Client: My target is a bacterial glutaredoxin family protein: MISEITLYTRLECCLCEEMKEVVRRVAGEFSLSVNETDVDTSDELRRLYGSEVPVLFINGRKAFKYRVTAADLKERLRREAHPIRKV

The starting nanobody is: QVQLQESGGGLVEAGGSLRLSCLGSGLTSRIFRAGWFRQAPGKEREFVASIDLGDGSTNYADSVKGRFTISRDNAKNTVYLQMSSLKPEDTAVYYCAGATRGFKSVWGQGTQVTVSS

The predicted pose of the binder on its target:
């Protein structure tokens, strides 16, 4: 089951604004909320993820970095929602 | 460095068309992906469209799909946004932006598009 989606971003980042659009739209279709976090609000976040933004975490695991398509995100969310179907 | 200059904004009637241009100058070979973004008064800046300058692949926000077309002319260092079937809600300042290697972004100063009803 999906319990947490976090998108790490930065201001004045055009790739971040593009990924926000995809993530907000697809998460809305799945009725999921997204925690959008600016890495520059914390020294720890800047150190951990500042060179990787935008980066999307699903259930605490890094899922996508820099770019994502709606199709790939939907496929990933379906897999995370139905893990028993894996081998 | 790289500089981006938008042009082509203006006042247009609802249902009309407008073409925006984004001219790059300087070290434009450092830009691998370019896009258009817009911001209406009191609203957050939002993604409109983007294009990979190498392979030409595009992405569009749902709100503009089927009405707007992004394209490029690499020989002229120019990216275009063809806007059709314009609506009052498309009224905004439109910004061109480019991603460079190292994931830094370059932004233009913006061009106003106003769609009257």

How does it sit?

Consultant: Every structure and binding effect here is computed, not measured. Numbering runs sequentially along each chain, without an antibody scheme. The nanobody covers the target's helical stretch from C14 to R25, plus loop residues including E12, Y66 and R67. Its framework contributes heavily: F37, F47 and W107 lie against the target, while E44, R45 and D62 form salt bridges. The CDRs gather around the target's C14, L15, E18, Y66 and R67.

Client: Taking this as the baseline, what does R to Y at position 101 do?

Consultant: The binder's R101, in CDR3, has no lasting contact with the target. The variant scores far below the baseline and cannot be placed on the target reliably. The contacts don't explain why.

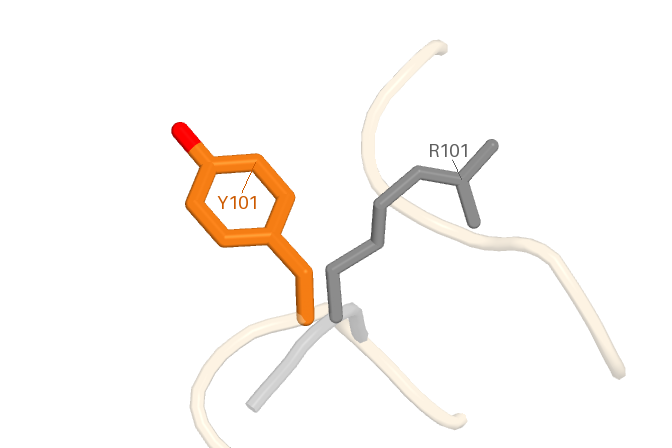
R to Y at position 101, overlaid on the baseline pose, with the old side chain gray, the new one orange, and no target residue (otherwise blue) near enough to draw. Only one of the repeated predictions is pictured each time, with dashes for its possible hydrogen bonds; the discussion ignores those that don't recur across predictions.

Client: And R to Y at position 33?

Consultant: This CDR1 arginine forms a salt bridge with the target's E18 but also rests against its like-charged R67. The mutation is predicted to boost binding greatly, and becomes the baseline. Tyrosine lies against the target's C14, L15, E18 and R67, and hydrogen-bonds to E18. R67 also trades its salt bridge with the binder's D52 for a hydrogen bond with the binder's S50. The ring probably fills this partly nonpolar site while removing a repulsion.

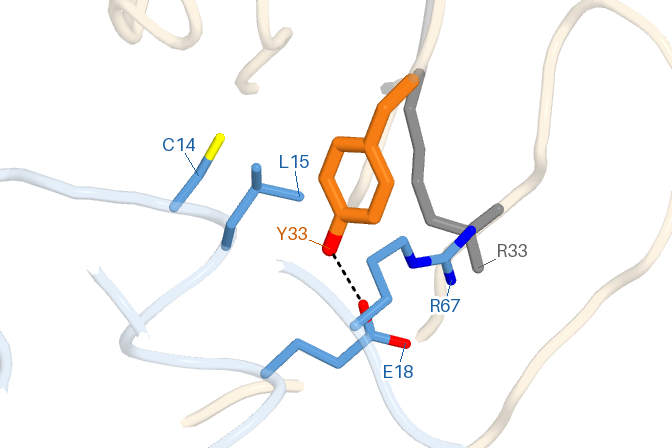
R to Y at position 33, with target residues C14, L15, E18 and R67.

Client: What about F to Y at position 32, next door?

Consultant: The binder's F32 only grazes the target's L15. Predicted affinity falls sharply. Tyrosine grazes L15 too, but the target's R24 and E17 lose their framework salt bridges, and its R67 switches back from the binder's S50 to D52. The added hydroxyl may shift how the nanobody sits.

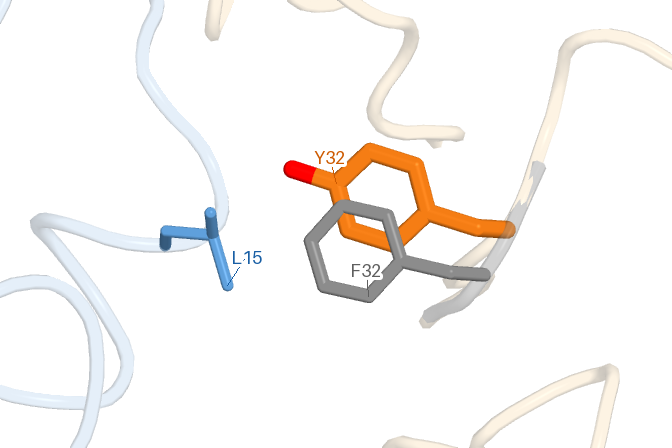
F to Y at position 32, with the target's L15.

Client: How does S to R at position 50 fare?

Consultant: This CDR2 serine hydrogen-bonds to the target's E18 and R67. The mutation is predicted to be very harmful, and no dependable pose emerges. Arginine is probably too long here, and would bring positive charge beside R67.

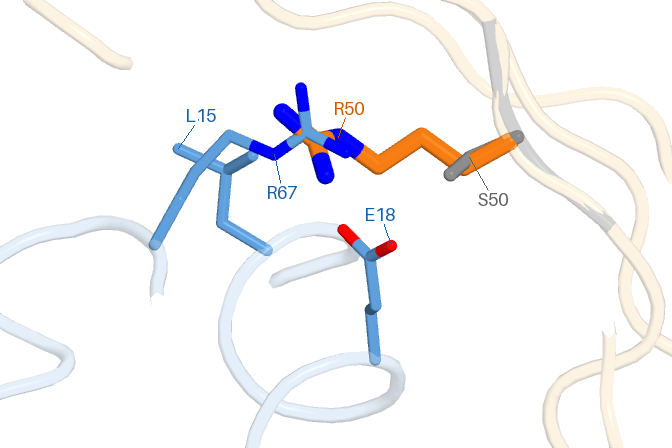
S to R at position 50, overlaid on the baseline pose, with the target's L15, E18 and R67.

Client: What happens with A to L at position 99?

Consultant: The binder's A99, in CDR3, rests against the target's L15. Leucine scores far below the baseline. It reaches the target's C14 as well as L15, but that extra contact may amount to crowding.

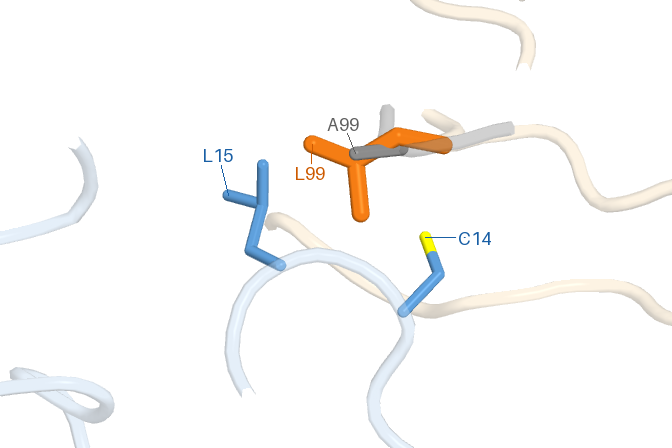
A to L at position 99, with the target's C14 and L15.

Client: And A to S at position 99?

Consultant: Again the residue replaced is the alanine against the target's L15. Serine is predicted to impair binding. It keeps that contact, though a hydroxyl may suit a leucine neighbour less well than a plain methyl group does.

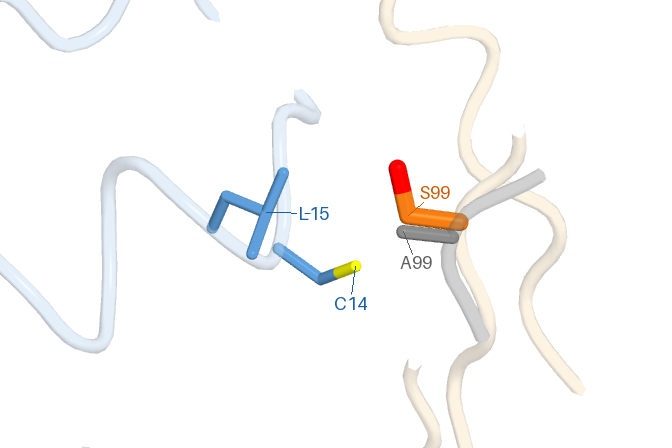
A to S at position 99, with the target's C14 and L15.

Client: What about G to E at position 102 together with F to Y at position 103?

Consultant: In CDR3, G102 has no persistent target contact, and F103 leans on the target's Y66. The pair is predicted to improve binding and becomes the baseline. The binder's E102 still has no regular partner, while its Y103 touches both L15 and Y66 of the target. That wider contact may help, but neither mutation can be credited alone.

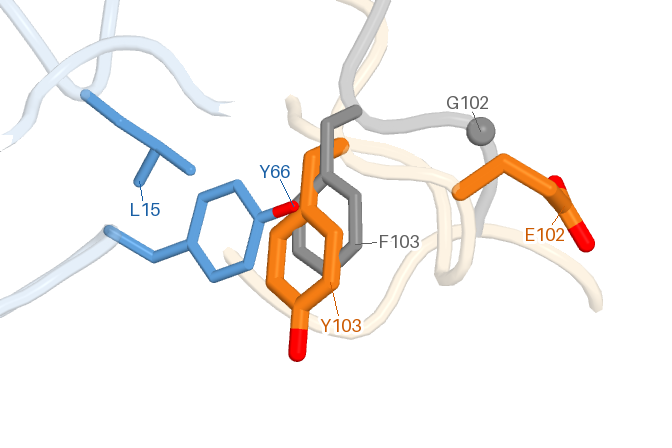
G to E at position 102 and F to Y at position 103, with the target's L15 and Y66.

Client: How about A to Y at position 97?

Consultant: The binder's A97 sits against the target's C14. Predicted affinity drops steeply. The nanobody adopts a different pose, with tyrosine only brushing the target's C14 and L15. The original arrangement probably has no room for a ring here.

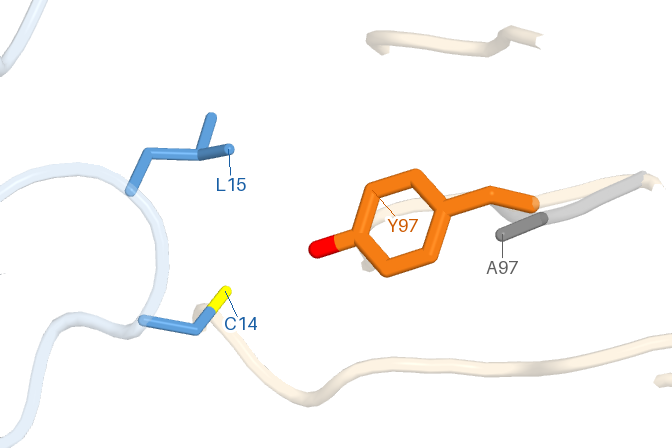
A to Y at position 97, with the old binder overlaid on the new pose and the target's C14 and L15 drawn.

Client: What does A to S at position 99 do on the present baseline?

Consultant: The alanine still meets the target's L15. This time the variant scores about level, so alanine stays. Serine again keeps the contact. Its earlier cost may depend on the surrounding loop, or reflect variation between predictions.

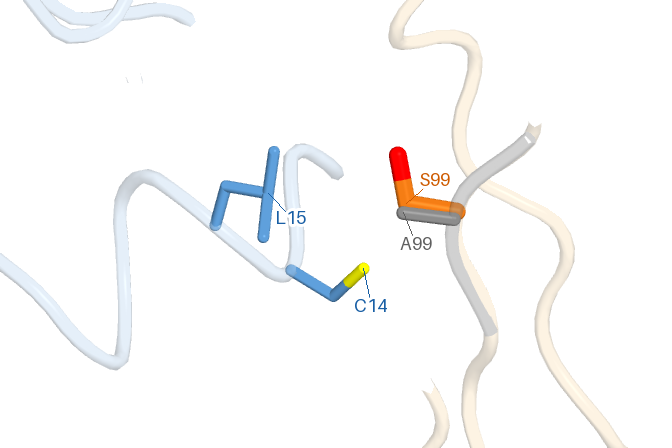
A to S at position 99 on the updated baseline, with the target's C14 and L15.

Client: And Y to W at position 33 with G to N at position 54?

Consultant: The binder's Y33 touches the target's C14, L15, E18 and R67, while G54 in CDR2 has no stable contact. Together the mutations are predicted to diminish binding. Tryptophan keeps tyrosine's partners, including the hydrogen bond to E18, and asparagine finds none. Among other shifts, the binder's E44 loses its salt bridges to the target's K20 and R24. The larger ring may nudge the framework, though either mutation could be responsible.

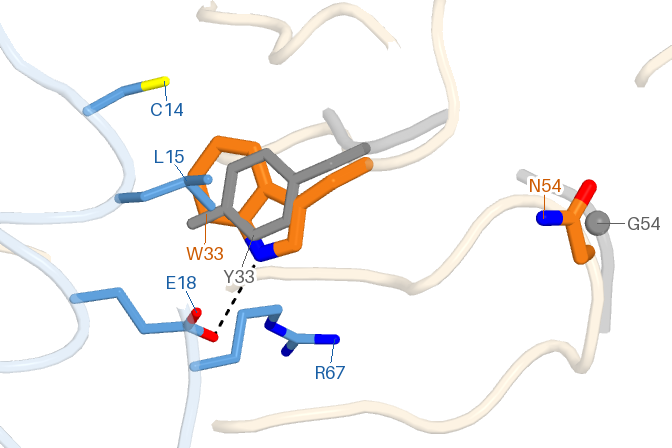
Y to W at position 33 and G to N at position 54, with the target's C14, L15, E18 and R67.

Client: What about Y to R at position 103 with S to N at position 105?

Consultant: The binder's Y103 lies against the target's L15 and Y66; its S105 touches C13 and hydrogen-bonds to the C14 backbone. This variant scores below the baseline. Asparagine preserves serine's contacts. Arginine keeps Y66 and hydrogen-bonds to the backbone of the target's S51, but leaves L15. Losing the ring is a plausible cause, although the pairing leaves that open.

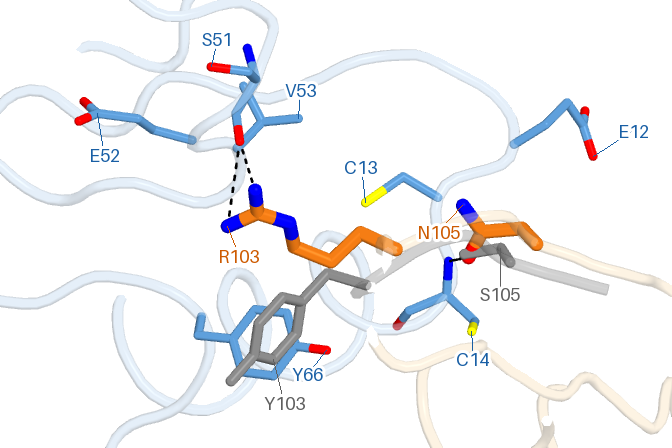
Y to R at position 103 and S to N at position 105, with nearby target residues including C13, C14, S51 and Y66.

Client: How does S to T at position 50 compare?

Consultant: Serine links the target's E18 and R67 through hydrogen bonds. With threonine, predicted affinity falls. It still bonds to E18 and now presses against it, but the R67 bond is gone. Even an extra methyl group seems awkward here.

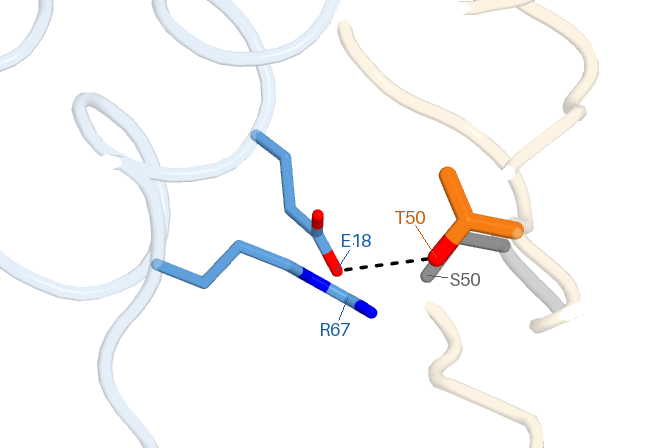
S to T at position 50, with the target's E18 and R67.

Client: And S to A at position 105?

Consultant: This serine contacts the target's C13 and bonds to the backbone of its C14. The mutation is predicted to be harmless, without a gain, so it is not kept. Alanine rests against C14, and the binder's D62 gains a backbone hydrogen bond with the target's E21. The serine hydroxyl appears dispensable.

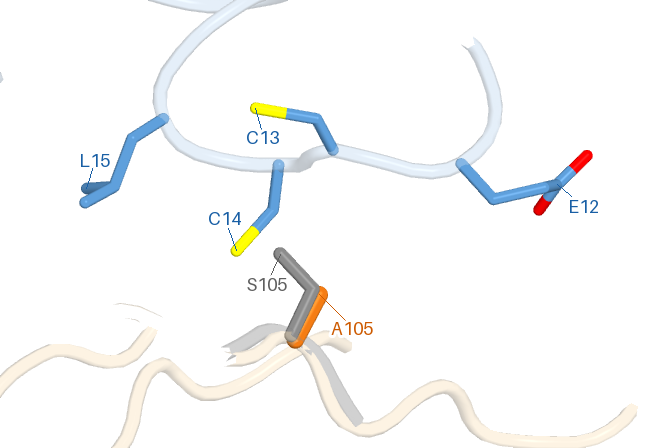
S to A at position 105, with the target's E12, C13, C14 and L15.

Client: What does G to M at position 98 do?

Consultant: This CDR3 glycine only skims the target's C14. Predicted affinity holds steady, and glycine stays. Methionine also just skims C14, suggesting that it points away from the interface. Contacts added elsewhere, such as the binder's F32 against the target's L15, bring no evident benefit.

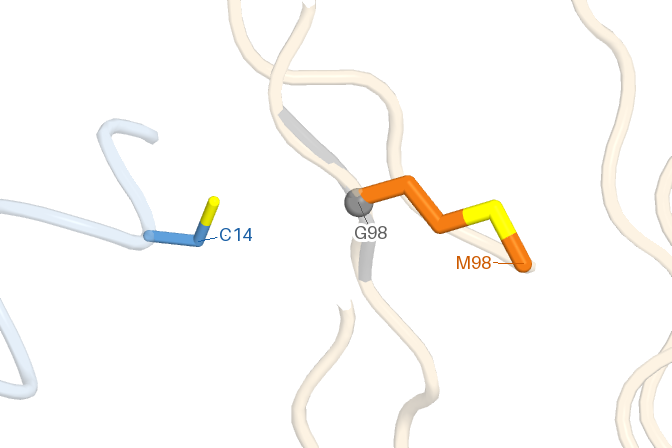
G to M at position 98, with the target's C14.

Client: What about Y to I at position 33 with Y to V at position 103?

Consultant: The binder's Y33 contacts the target's C14, L15, E18 and R67, and its Y103 contacts L15 and Y66. The pair is predicted to impair binding severely. Isoleucine retains only L15 and R67, losing the E18 hydrogen bond, while valine touches the target's R10 in place of its former partners. These shorter side chains probably cannot cover what the rings do, though their individual costs are unknown.

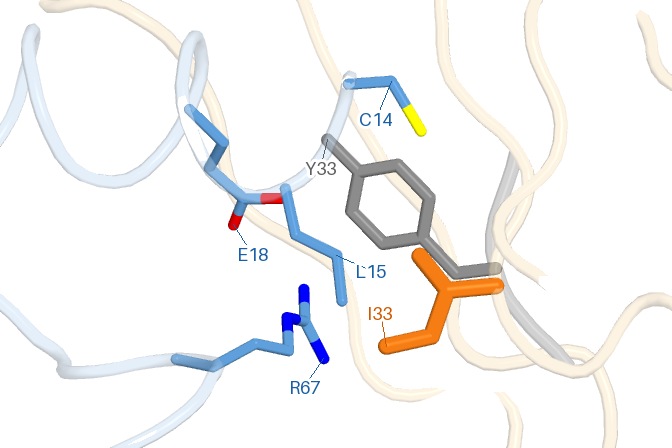
Y to I at position 33, one of the paired mutations, with the target's C14, L15, E18 and R67.

Client: And G to R at position 98?

Consultant: Glycine has just its slight contact with the target's C14. The variant scores about the same as the baseline, which stands. Arginine makes equally little contact, so its charge probably finds no use.

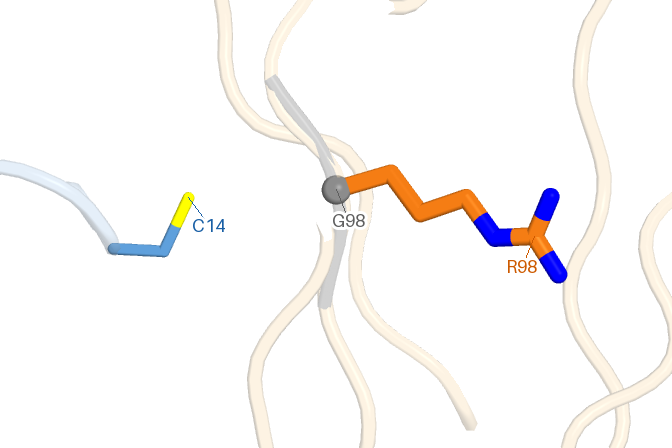
G to R at position 98, with the target's C14.

Client: How about G to S at position 98?

Consultant: This replaces the same glycine at the edge of the target's C14. It is predicted to be neutral and is not carried forward. Serine only brushes C14, and the binder's Y103 loses contact with the target's L15 at no apparent cost, which cautions against crediting that contact for the earlier gain.

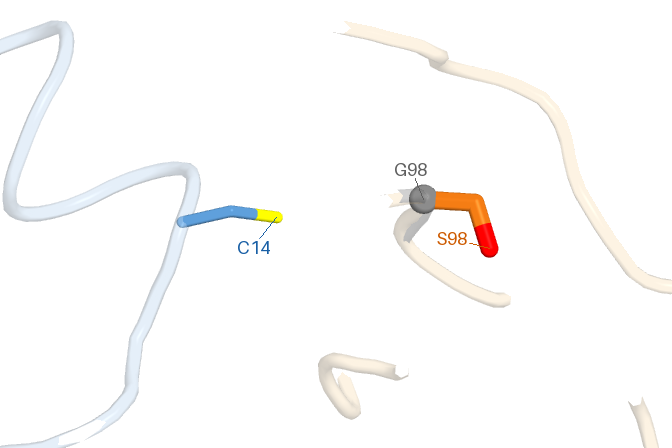
G to S at position 98, with the target's C14.

Client: What happens with D to E at position 52?

Consultant: This CDR2 aspartate hardly reaches the target's R67. Predicted binding is essentially unchanged, so aspartate stays. The longer glutamate does form a salt bridge with R67, but the cost of shedding water and fixing a flexible side chain may offset it.

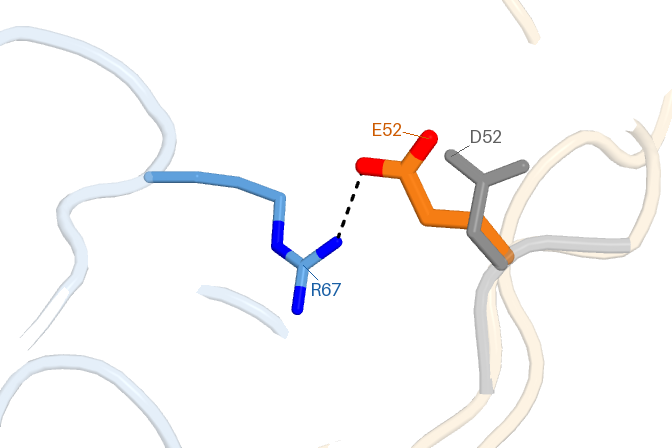
D to E at position 52, with the target's R67.

Client: Which design comes out best overall?

Consultant: The one carrying R to Y at position 33, G to E at position 102 and F to Y at position 103. It scores far above the start, with a confidently predicted interface: QVQLQESGGGLVEAGGSLRLSCLGSGLTSRIFYAGWFRQAPGKEREFVASIDLGDGSTNYADSVKGRFTISRDNAKNTVYLQMSSLKPEDTAVYYCAGATREYKSVWGQGTQVTVSS

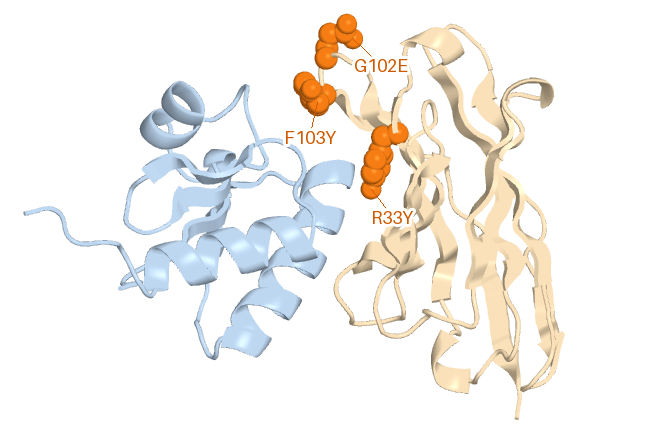
The final complex, with the target pale blue, the binder pale orange, and side chains that differ from the start as orange spheres.

Client: So what does this target want from a binder?

Consultant: The predictions most clearly favor tyrosine at binder position 33, covering the target's C14 and L15 and hydrogen-bonding to E18 without repelling R67. They favor serine at 50, between E18 and R67, and small residues at 97 and 99, against C14 and L15. Tyrosine at 103, beside the target's Y66, is favored together with glutamate at 102.

The binder's F37, F47 and W107 supply broad packing, while its E44, R45 and D62 pair with the target's K20 and R24, E12 and E17, and R25, respectively. No variant changes these, so their role is inferred from the structures.

Binder position 98 tolerates varied side chains, 105 accepts alanine and 52 accepts glutamate, all without predicted gain. The predictions advise against bulk at 50, 97 and 99, arginine at 33, and replacing both interface tyrosines with shorter side chains. They also disfavor tyrosine at 32 or 101, even though those positions have little or no contact with the target.